# Interface substitutions in a nanobody against S-adenosylhomocysteine hydrolase

This site on S-adenosylhomocysteine hydrolase from Pseudomonadota posed a problem of mixed chemistry: a binder had to cover hydrophobic side chains while accommodating the acidic groups, basic groups and exposed backbone beside them. All structures and outcomes described here were computed, and none was measured.

Target sequence: MKLEDRMSRSIKQRAGVVVLRSDFADMASDSQIGRVLARFVDDGMLVRVSKGAFAKTRINKFTGRPSPAGTLEAIAAELFRKLKISVEPSALVAEYNNGKSTQIPMGATVNTGRRRITRKVIVGSSTLMYEKDLRRTEV

Starting nanobody: QLQLVESGGGLVQAGGSMRLSCAASGSVSYAVFGWHRQAPGKQRELVAAILGDQTDYDDSVKGRFTISRDNTKNTVYLQMNSLKVEDTAVYYCARYKTASSPDDYWGQGTQVTVSS

Predicted starting complex, target first:
Amino acid sequence: MKLEDRMSRSIKQRAGVVVLRSDFADMASDSQIGRVLARFVDDGMLVRVSKGAFAKTRINKFTGRPSPAGTLEAIAAELFRKLKISVEPSALVAEYNNGKSTQIPMGATVNTGRRRITRKVIVGSSTLMYEKDLRRTEV
Amino acid sequence: QLQLVESGGGLVQAGGSMRLSCAASGSVSYAVFGWHRQAPGKQRELVAAILGDQTDYDDSVKGRFTISRDNTKNTVYLQMNSLKVEDTAVYYCARYKTASSPDDYWGQGTQVTVSS
């Protein structure tokens, strides 16, 4: 079975939307895996969302075109869980959920707490935003 | 340059079957392909799409049409069963643009005419 077919089968069988380059480390060399992943991106089977990280695509039922199989929020949450990176809701989301603000949060923002996270995460035209724990946070 | 060539269209009686083929000059395994149709005086509409093992269909053709591919022949198919007069259209094969491929690729189209 060709490496491309093995990797495609693995992607199909995995739960969730996020695919990491490291998910295939036992299958081939890093350069071979990278070439296959780049081909999958070129073909529209995957989209690149972060360094070494990809998302599955789905068929857009109106256009037939490939689109990310999740929102920025969902993909970022799954990515951070797979990378074992803890993040918290943004201050705006926390205030909205607690009834302290009527401002509906817009965009995807996560609170990094005391951790320094500089990873760029992009899904479609949307970029994940980070807020530092420099403001008073209500518990 | 990717090239797409449709074949298999023609005249068929209502209730009949027909298979359209879209021969691609490159791999069909992982790219997204779609069949579209355009009836006279109407906008071109998506009929079916295939992405890996995923398929999706317009509601008007569900259960009657099947999109498939043969990776060894670099060919995408549209099997059309229980054809109706309203299926009469020019059918186009498409491979859609991606981040790395900035253009859609379309075939020239093949006429399907369903007679009562």

Numbering runs sequentially along each chain and follows no antibody scheme. Each trial was compared with the reference, the best design up to that point.

## 1. R95Y, Y96L and D104K

In the nanobody's CDR3, Arg95 and Asp104 formed salt bridges with target Asp43 and Arg65, respectively, while Tyr96 lay against target Gly64 and Arg65. Replacing all three lowered predicted affinity. The variant could not be placed reliably, possibly because both charge pairs were removed.

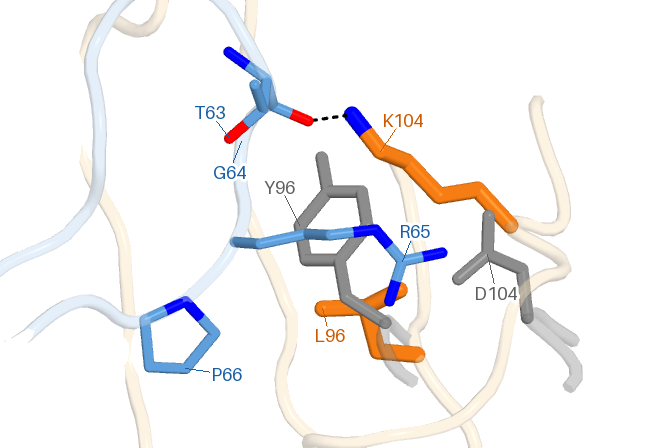
Y96L and D104K near target Gly64 and Arg65, with old side chains gray, new ones orange and target residues blue. Throughout, dashed lines are the polar contacts of just the one model drawn; the discussion ignores those that don't recur across predictions.

## 2. Q54E and D56S

In CDR2, Gln54 hydrogen-bonded to the backbone of target Thr57, and Asp56 rested on target Ile59. The double substitution ranked far better and became the reference. Glu54 lay along target Arg58 and Ile59 and bonded to the latter's backbone, while Ser56 retained its packing. Relocating the carboxylate probably suited this strand, although neither substitution was tested alone.

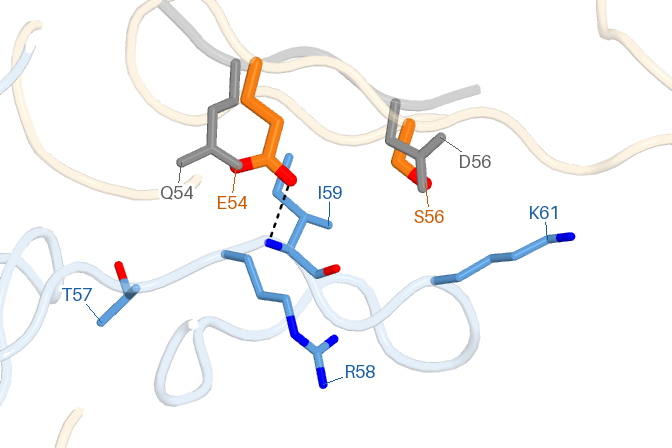
Q54E and D56S beside target Thr57, Arg58, Ile59 and Lys61.

## 3. Y30K, V32Y and E54Y

Tyr30 in CDR1 contacted target Glu4, Ser8, Phe40, Asp43 and Met45 and hydrogen-bonded to target Asp5. Binder Val32 met target Pro66, and Glu54 held the target strand. Predicted affinity fell sharply. No dependable binding mode emerged, perhaps because three contact points changed at once.

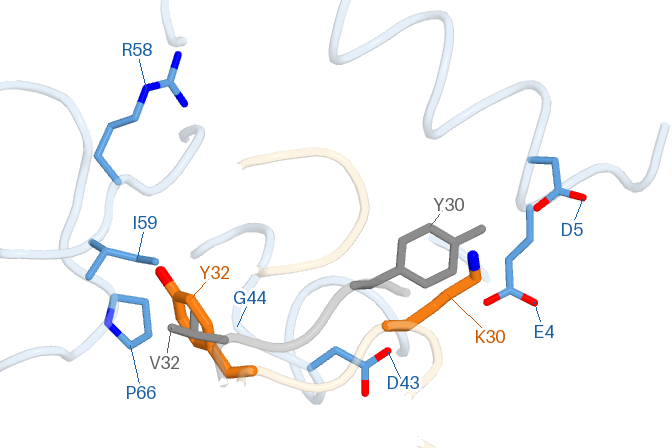
Y30K and V32Y with target Glu4, Asp5, Asp43 and Pro66.

## 4. V32R, E54M and Y96T

These substitutions altered the side chains facing target Pro66, Arg58–Ile59 and Gly64–Arg65, respectively. The variant greatly underperformed in silico. Its placement was uncertain, so contacts could not explain the loss.

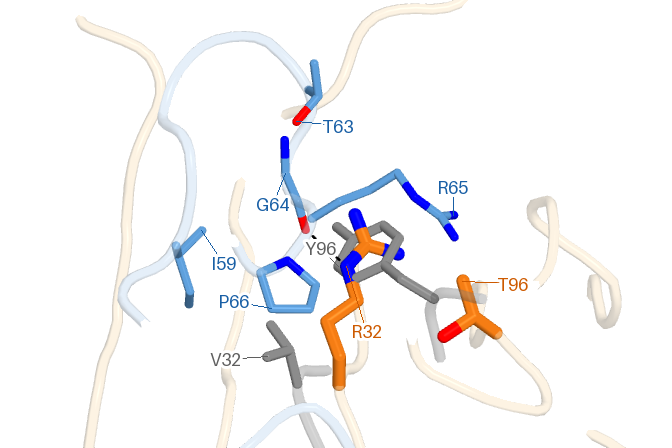
V32R and Y96T near target Ile59, Gly64, Arg65 and Pro66.

## 5. L51P and S100T

Binder Leu51 touched target Met45, Thr57, Arg58 and Ile59, and binder Ser100 hydrogen-bonded to target Asp42. The pair of substitutions was predicted to be strongly deleterious. Thr100 preserved its bond, but Pro51 reached only target Arg58, and binder Glu54 lost its bond to the strand. Proline may have distorted CDR2.

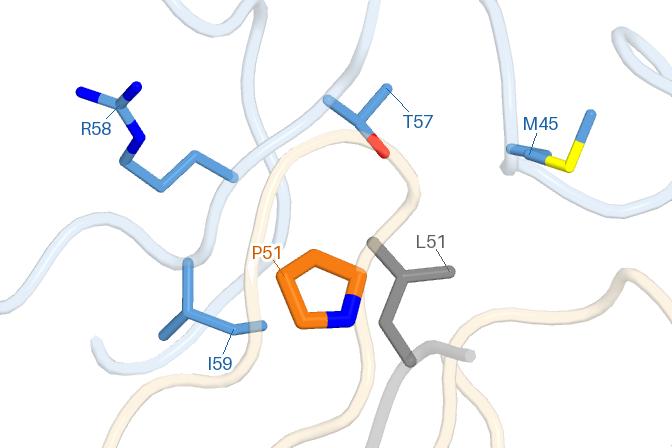
L51P with target Met45, Thr57, Arg58 and Ile59.

## 6. T55V, K97Y and S101K

Binder Thr55, Lys97 and Ser101 only grazed target Ile59, Arg65 and Asp42, respectively. The variant ranked worse. Tyr97 gained a backbone hydrogen bond to target Arg65, but Lys101 found no stable partner and neighboring Ser100 lost its packing against target Asp42, which may have outweighed the gain.

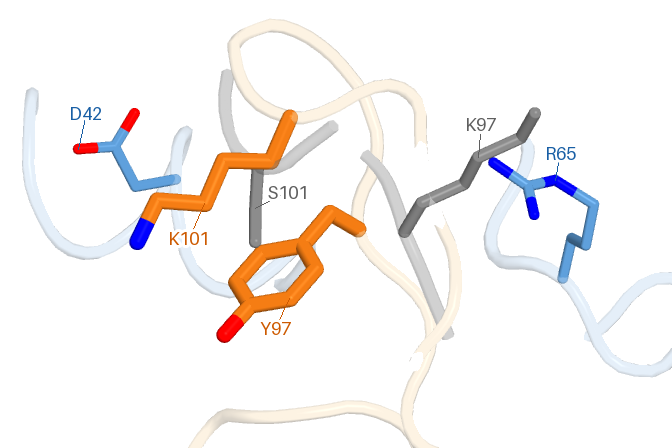
K97Y and S101K near target Asp42 and Arg65.

## 7. Y30H and A49W

Binder Tyr30 covered the patch around target Phe40, while the small Ala49 sat against target Ile59 and Gly64. Predicted affinity was much lower after their replacement. His30 lost target Asp5, Ser8 and Phe40, and binder Trp49 reached target Lys61. The nanobody shifted, plausibly to accommodate the indole, and its Leu51 left target Thr57 and Arg58.

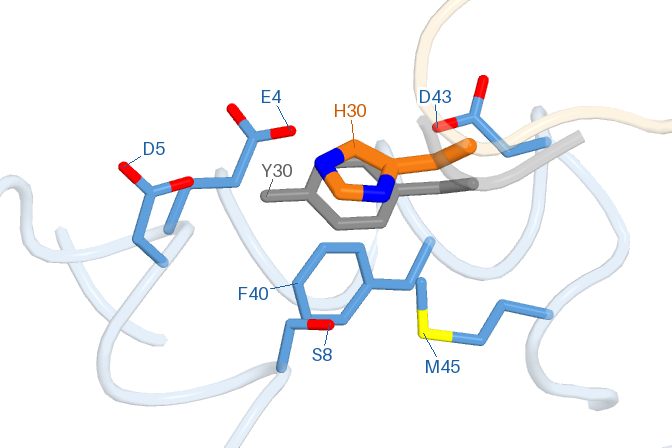
Y30H among target Glu4, Asp5, Ser8, Phe40, Asp43 and Met45.

## 8. S27Q, Y30K and L51M

Binder Ser27 brushed target Arg39, Tyr30 occupied the patch around target Phe40, and Leu51 lay on the target strand. Together the substitutions were predicted to be neutral, and they were not retained. Lys30 formed a salt bridge with target Glu4, and Met51 kept the strand contacts while reaching target Pro66. These and new CDR3 bonds to target Asp42 may have offset losing the aromatic packing and the salt bridge from binder Arg95.

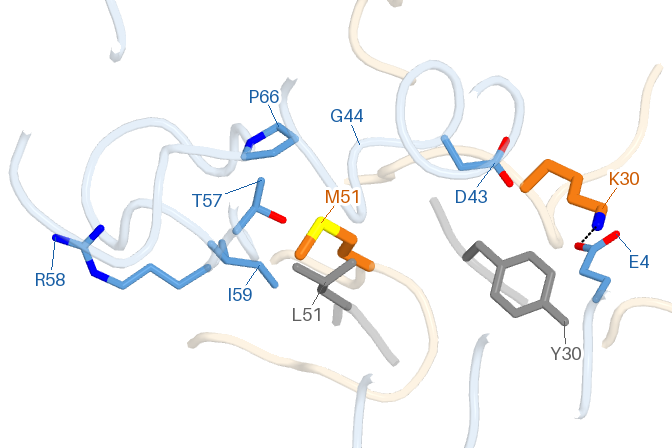
L51M and Y30K with target Glu4, Asp43, Ile59 and Pro66.

## 9. L51E and E54Y

Binder Leu51 and Glu54 both lay against target Arg58 and Ile59. Changing them together ranked far worse. No well-defined complex was obtained, suggesting that the nanobody's placement depended on this stretch of CDR2.

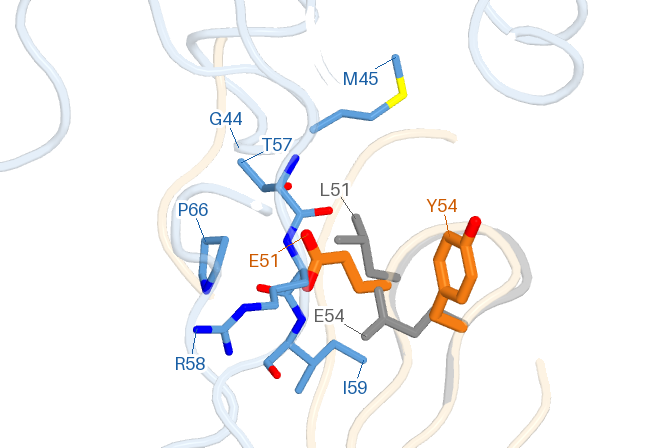
L51E and E54Y, overlaid on the reference pose, near target Thr57, Arg58 and Ile59.

## 10. E54Y

This trial changed only binder Glu54, which contacted target Arg58 and bonded to the backbone of target Ile59. Predicted affinity fell. Tyr54 made only marginal contact with that isoleucine, so the ring apparently could not reproduce glutamate's fit.

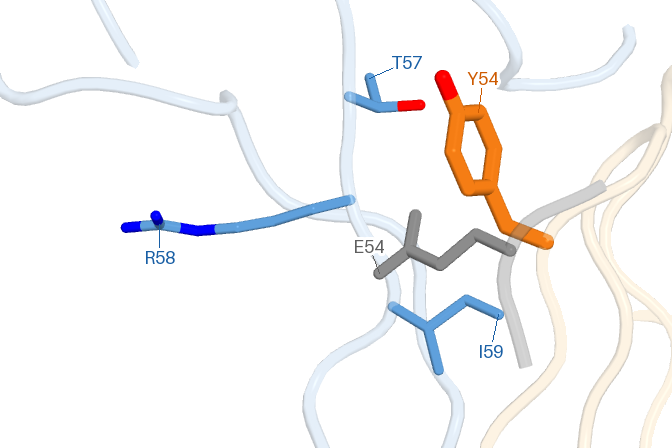
E54Y beside target Thr57, Arg58 and Ile59.

## 11. G52L

Gly52 in CDR2 had no persistent contact with the target. Leucine outperformed it in silico and was carried forward. The new side chain packed against target Met45, probably burying hydrophobic surface that glycine could not reach.

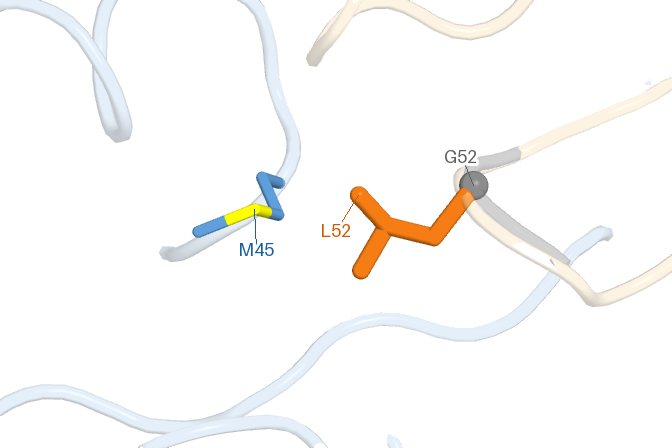
G52L beside target Met45.

## 12. E54D and S56D

Binder Glu54 and Ser56 both touched target Ile59, with the glutamate also bonding to its backbone. Two aspartates were predicted to be deleterious. Asp56 contacted target Ile59 and Lys61, but binder Asp54 lost the hydrogen bond and most of its packing. Its charge was unchanged, suggesting that reach mattered at position 54.

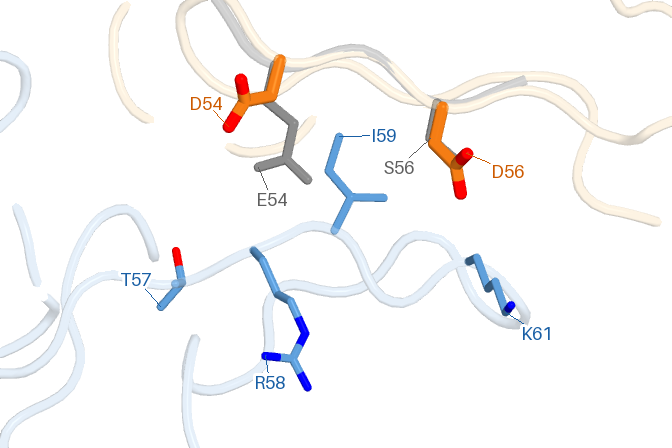
E54D and S56D with target Arg58, Ile59 and Lys61.

## 13. Y30F, V32T and K97G

Binder Tyr30 hydrogen-bonded to target Asp5, Val32 rested on target Pro66, and Lys97 scarcely reached target Arg65. Predicted affinity rose, and all three substitutions entered the reference. Phe30 lost that hydrogen bond but kept the ring contacts and gained a backbone-to-backbone bond with target Met45. Thr32 still met the proline, and the Gly97 backbone bonded to target Arg65. A better backbone fit may explain the gain, though no substitution was isolated.

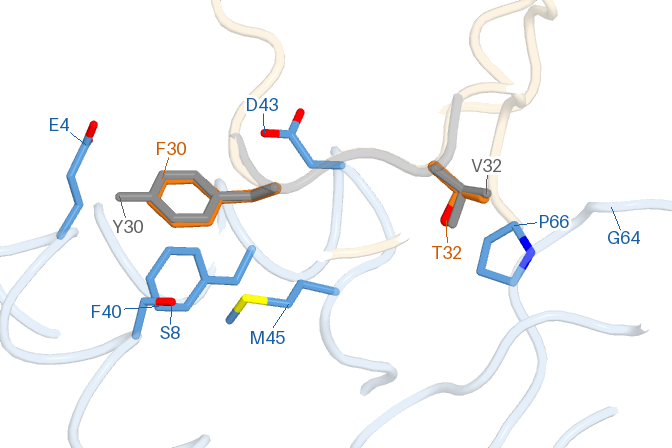
Y30F and V32T with target Phe40, Asp43, Met45 and Pro66.

## 14. L51E

Binder Leu51 spanned target Thr57, Arg58 and Ile59. With glutamate in its place, predicted affinity was lower. Glu51 hydrogen-bonded to target Thr57 but no longer packed against the arginine. One new bond probably did not repay the cost of partly burying a charge.

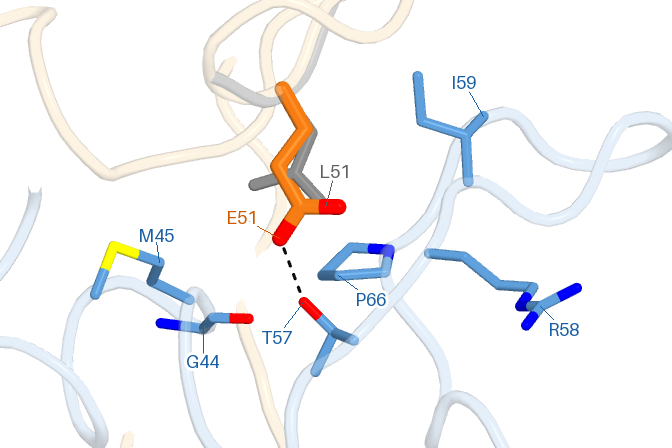
L51E near target Met45, Thr57, Arg58 and Ile59.

## 15. F30Y and S100N

Binder Phe30 covered target Phe40 and its neighbors, while binder Ser100 hydrogen-bonded to target Val41 and Asp42. The variant ranked about the same, leaving the reference unchanged. Tyr30 restored the bond to target Asp5, and Asn100 kept the one to target Asp42. The tyrosine hydroxyl seemed to add little, unless the second substitution masked it.

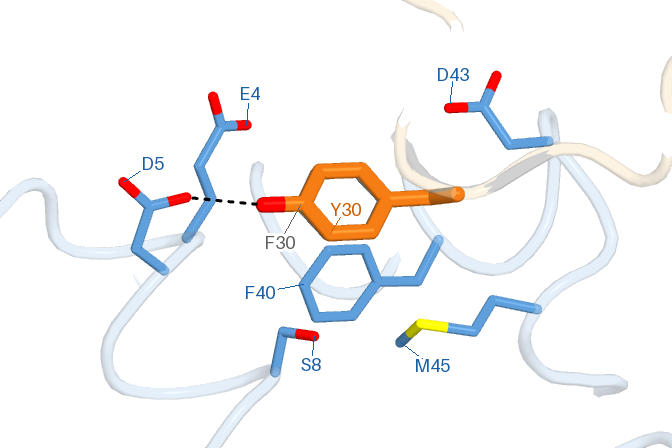
F30Y with target Asp5, Phe40 and Met45.

## 16. L52R and R95A

Binder Leu52 lay on target Met45, and Arg95 paired with target Asp43. Their replacement caused a large fall in predicted affinity. Arg52 kept the methionine contact and formed salt bridges with target Glu4 and Asp43. However, binder Ala95 had no lasting contact, and Phe30 lost target Glu4, Ser8 and Phe40. The new arginine may have displaced the aromatic ring.

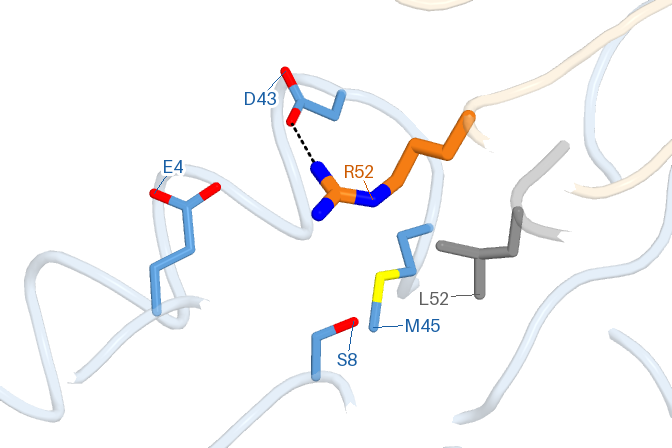
L52R among target Glu4, Ser8, Asp43 and Met45.

## 17. A31G and S56G

Binder Ala31 and Ser56 touched target Asp43 and Ile59, respectively. The double glycine variant underperformed in silico. Both contacts became marginal, and binder Gly97 lost its backbone bond to target Arg65. Reduced packing and added flexibility were plausible causes.

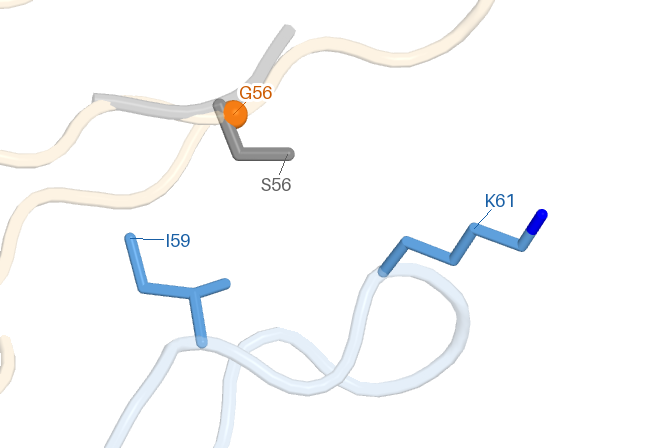
S56G near target Ile59 and Lys61.

## Final design and preferences of the target

The best design came from trial 13 and ranked far better than the starting nanobody. It carried Y30F, V32T, G52L, Q54E, D56S and K97G, and its interface was predicted with confidence.

Final nanobody: QLQLVESGGGLVQAGGSMRLSCAASGSVSFATFGWHRQAPGKQRELVAAILLDETSYDDSVKGRFTISRDNTKNTVYLQMNSLKVEDTAVYYCARYGTASSPDDYWGQGTQVTVSS

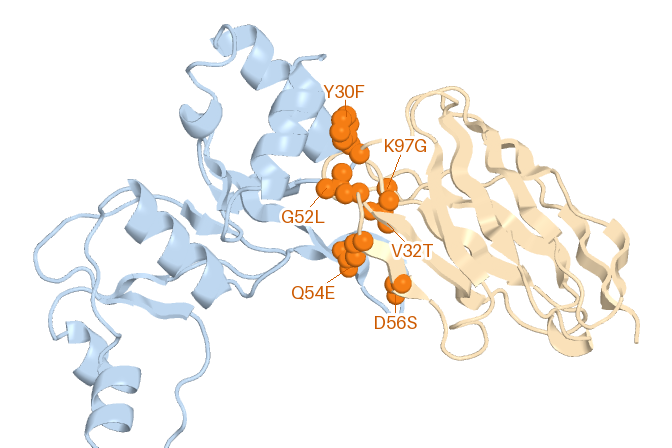
The final complex, with the target pale blue, the binder pale orange and side chains differing from the start as orange spheres.

The predictions favored a CDR2 fitted closely to the target's Thr57–Ile59 strand, with a hydrophobic side chain at binder position 51, glutamate at 54, and small residues such as alanine at 49 and serine at 56. They also favored leucine at 52 against target Met45. At binder position 30, phenylalanine or tyrosine covered the patch around target Phe40, although lysine was tolerated in one combination. CDR3 supplied the polar complement, with Arg95 and Asp104 pairing with target Asp43 and Arg65, and binder Thr98 and Ser100 bonding to target Asp42.

The clearest things to avoid in these predictions were glutamate at binder position 51 and tyrosine at 54. Combined substitutions also argued, less directly, against proline at 51, bulk at 49, a shorter acid at 54, glycines at 31 and 56, and removal of Arg95. New polar contacts generally did not raise predicted affinity when they came at the expense of existing packing.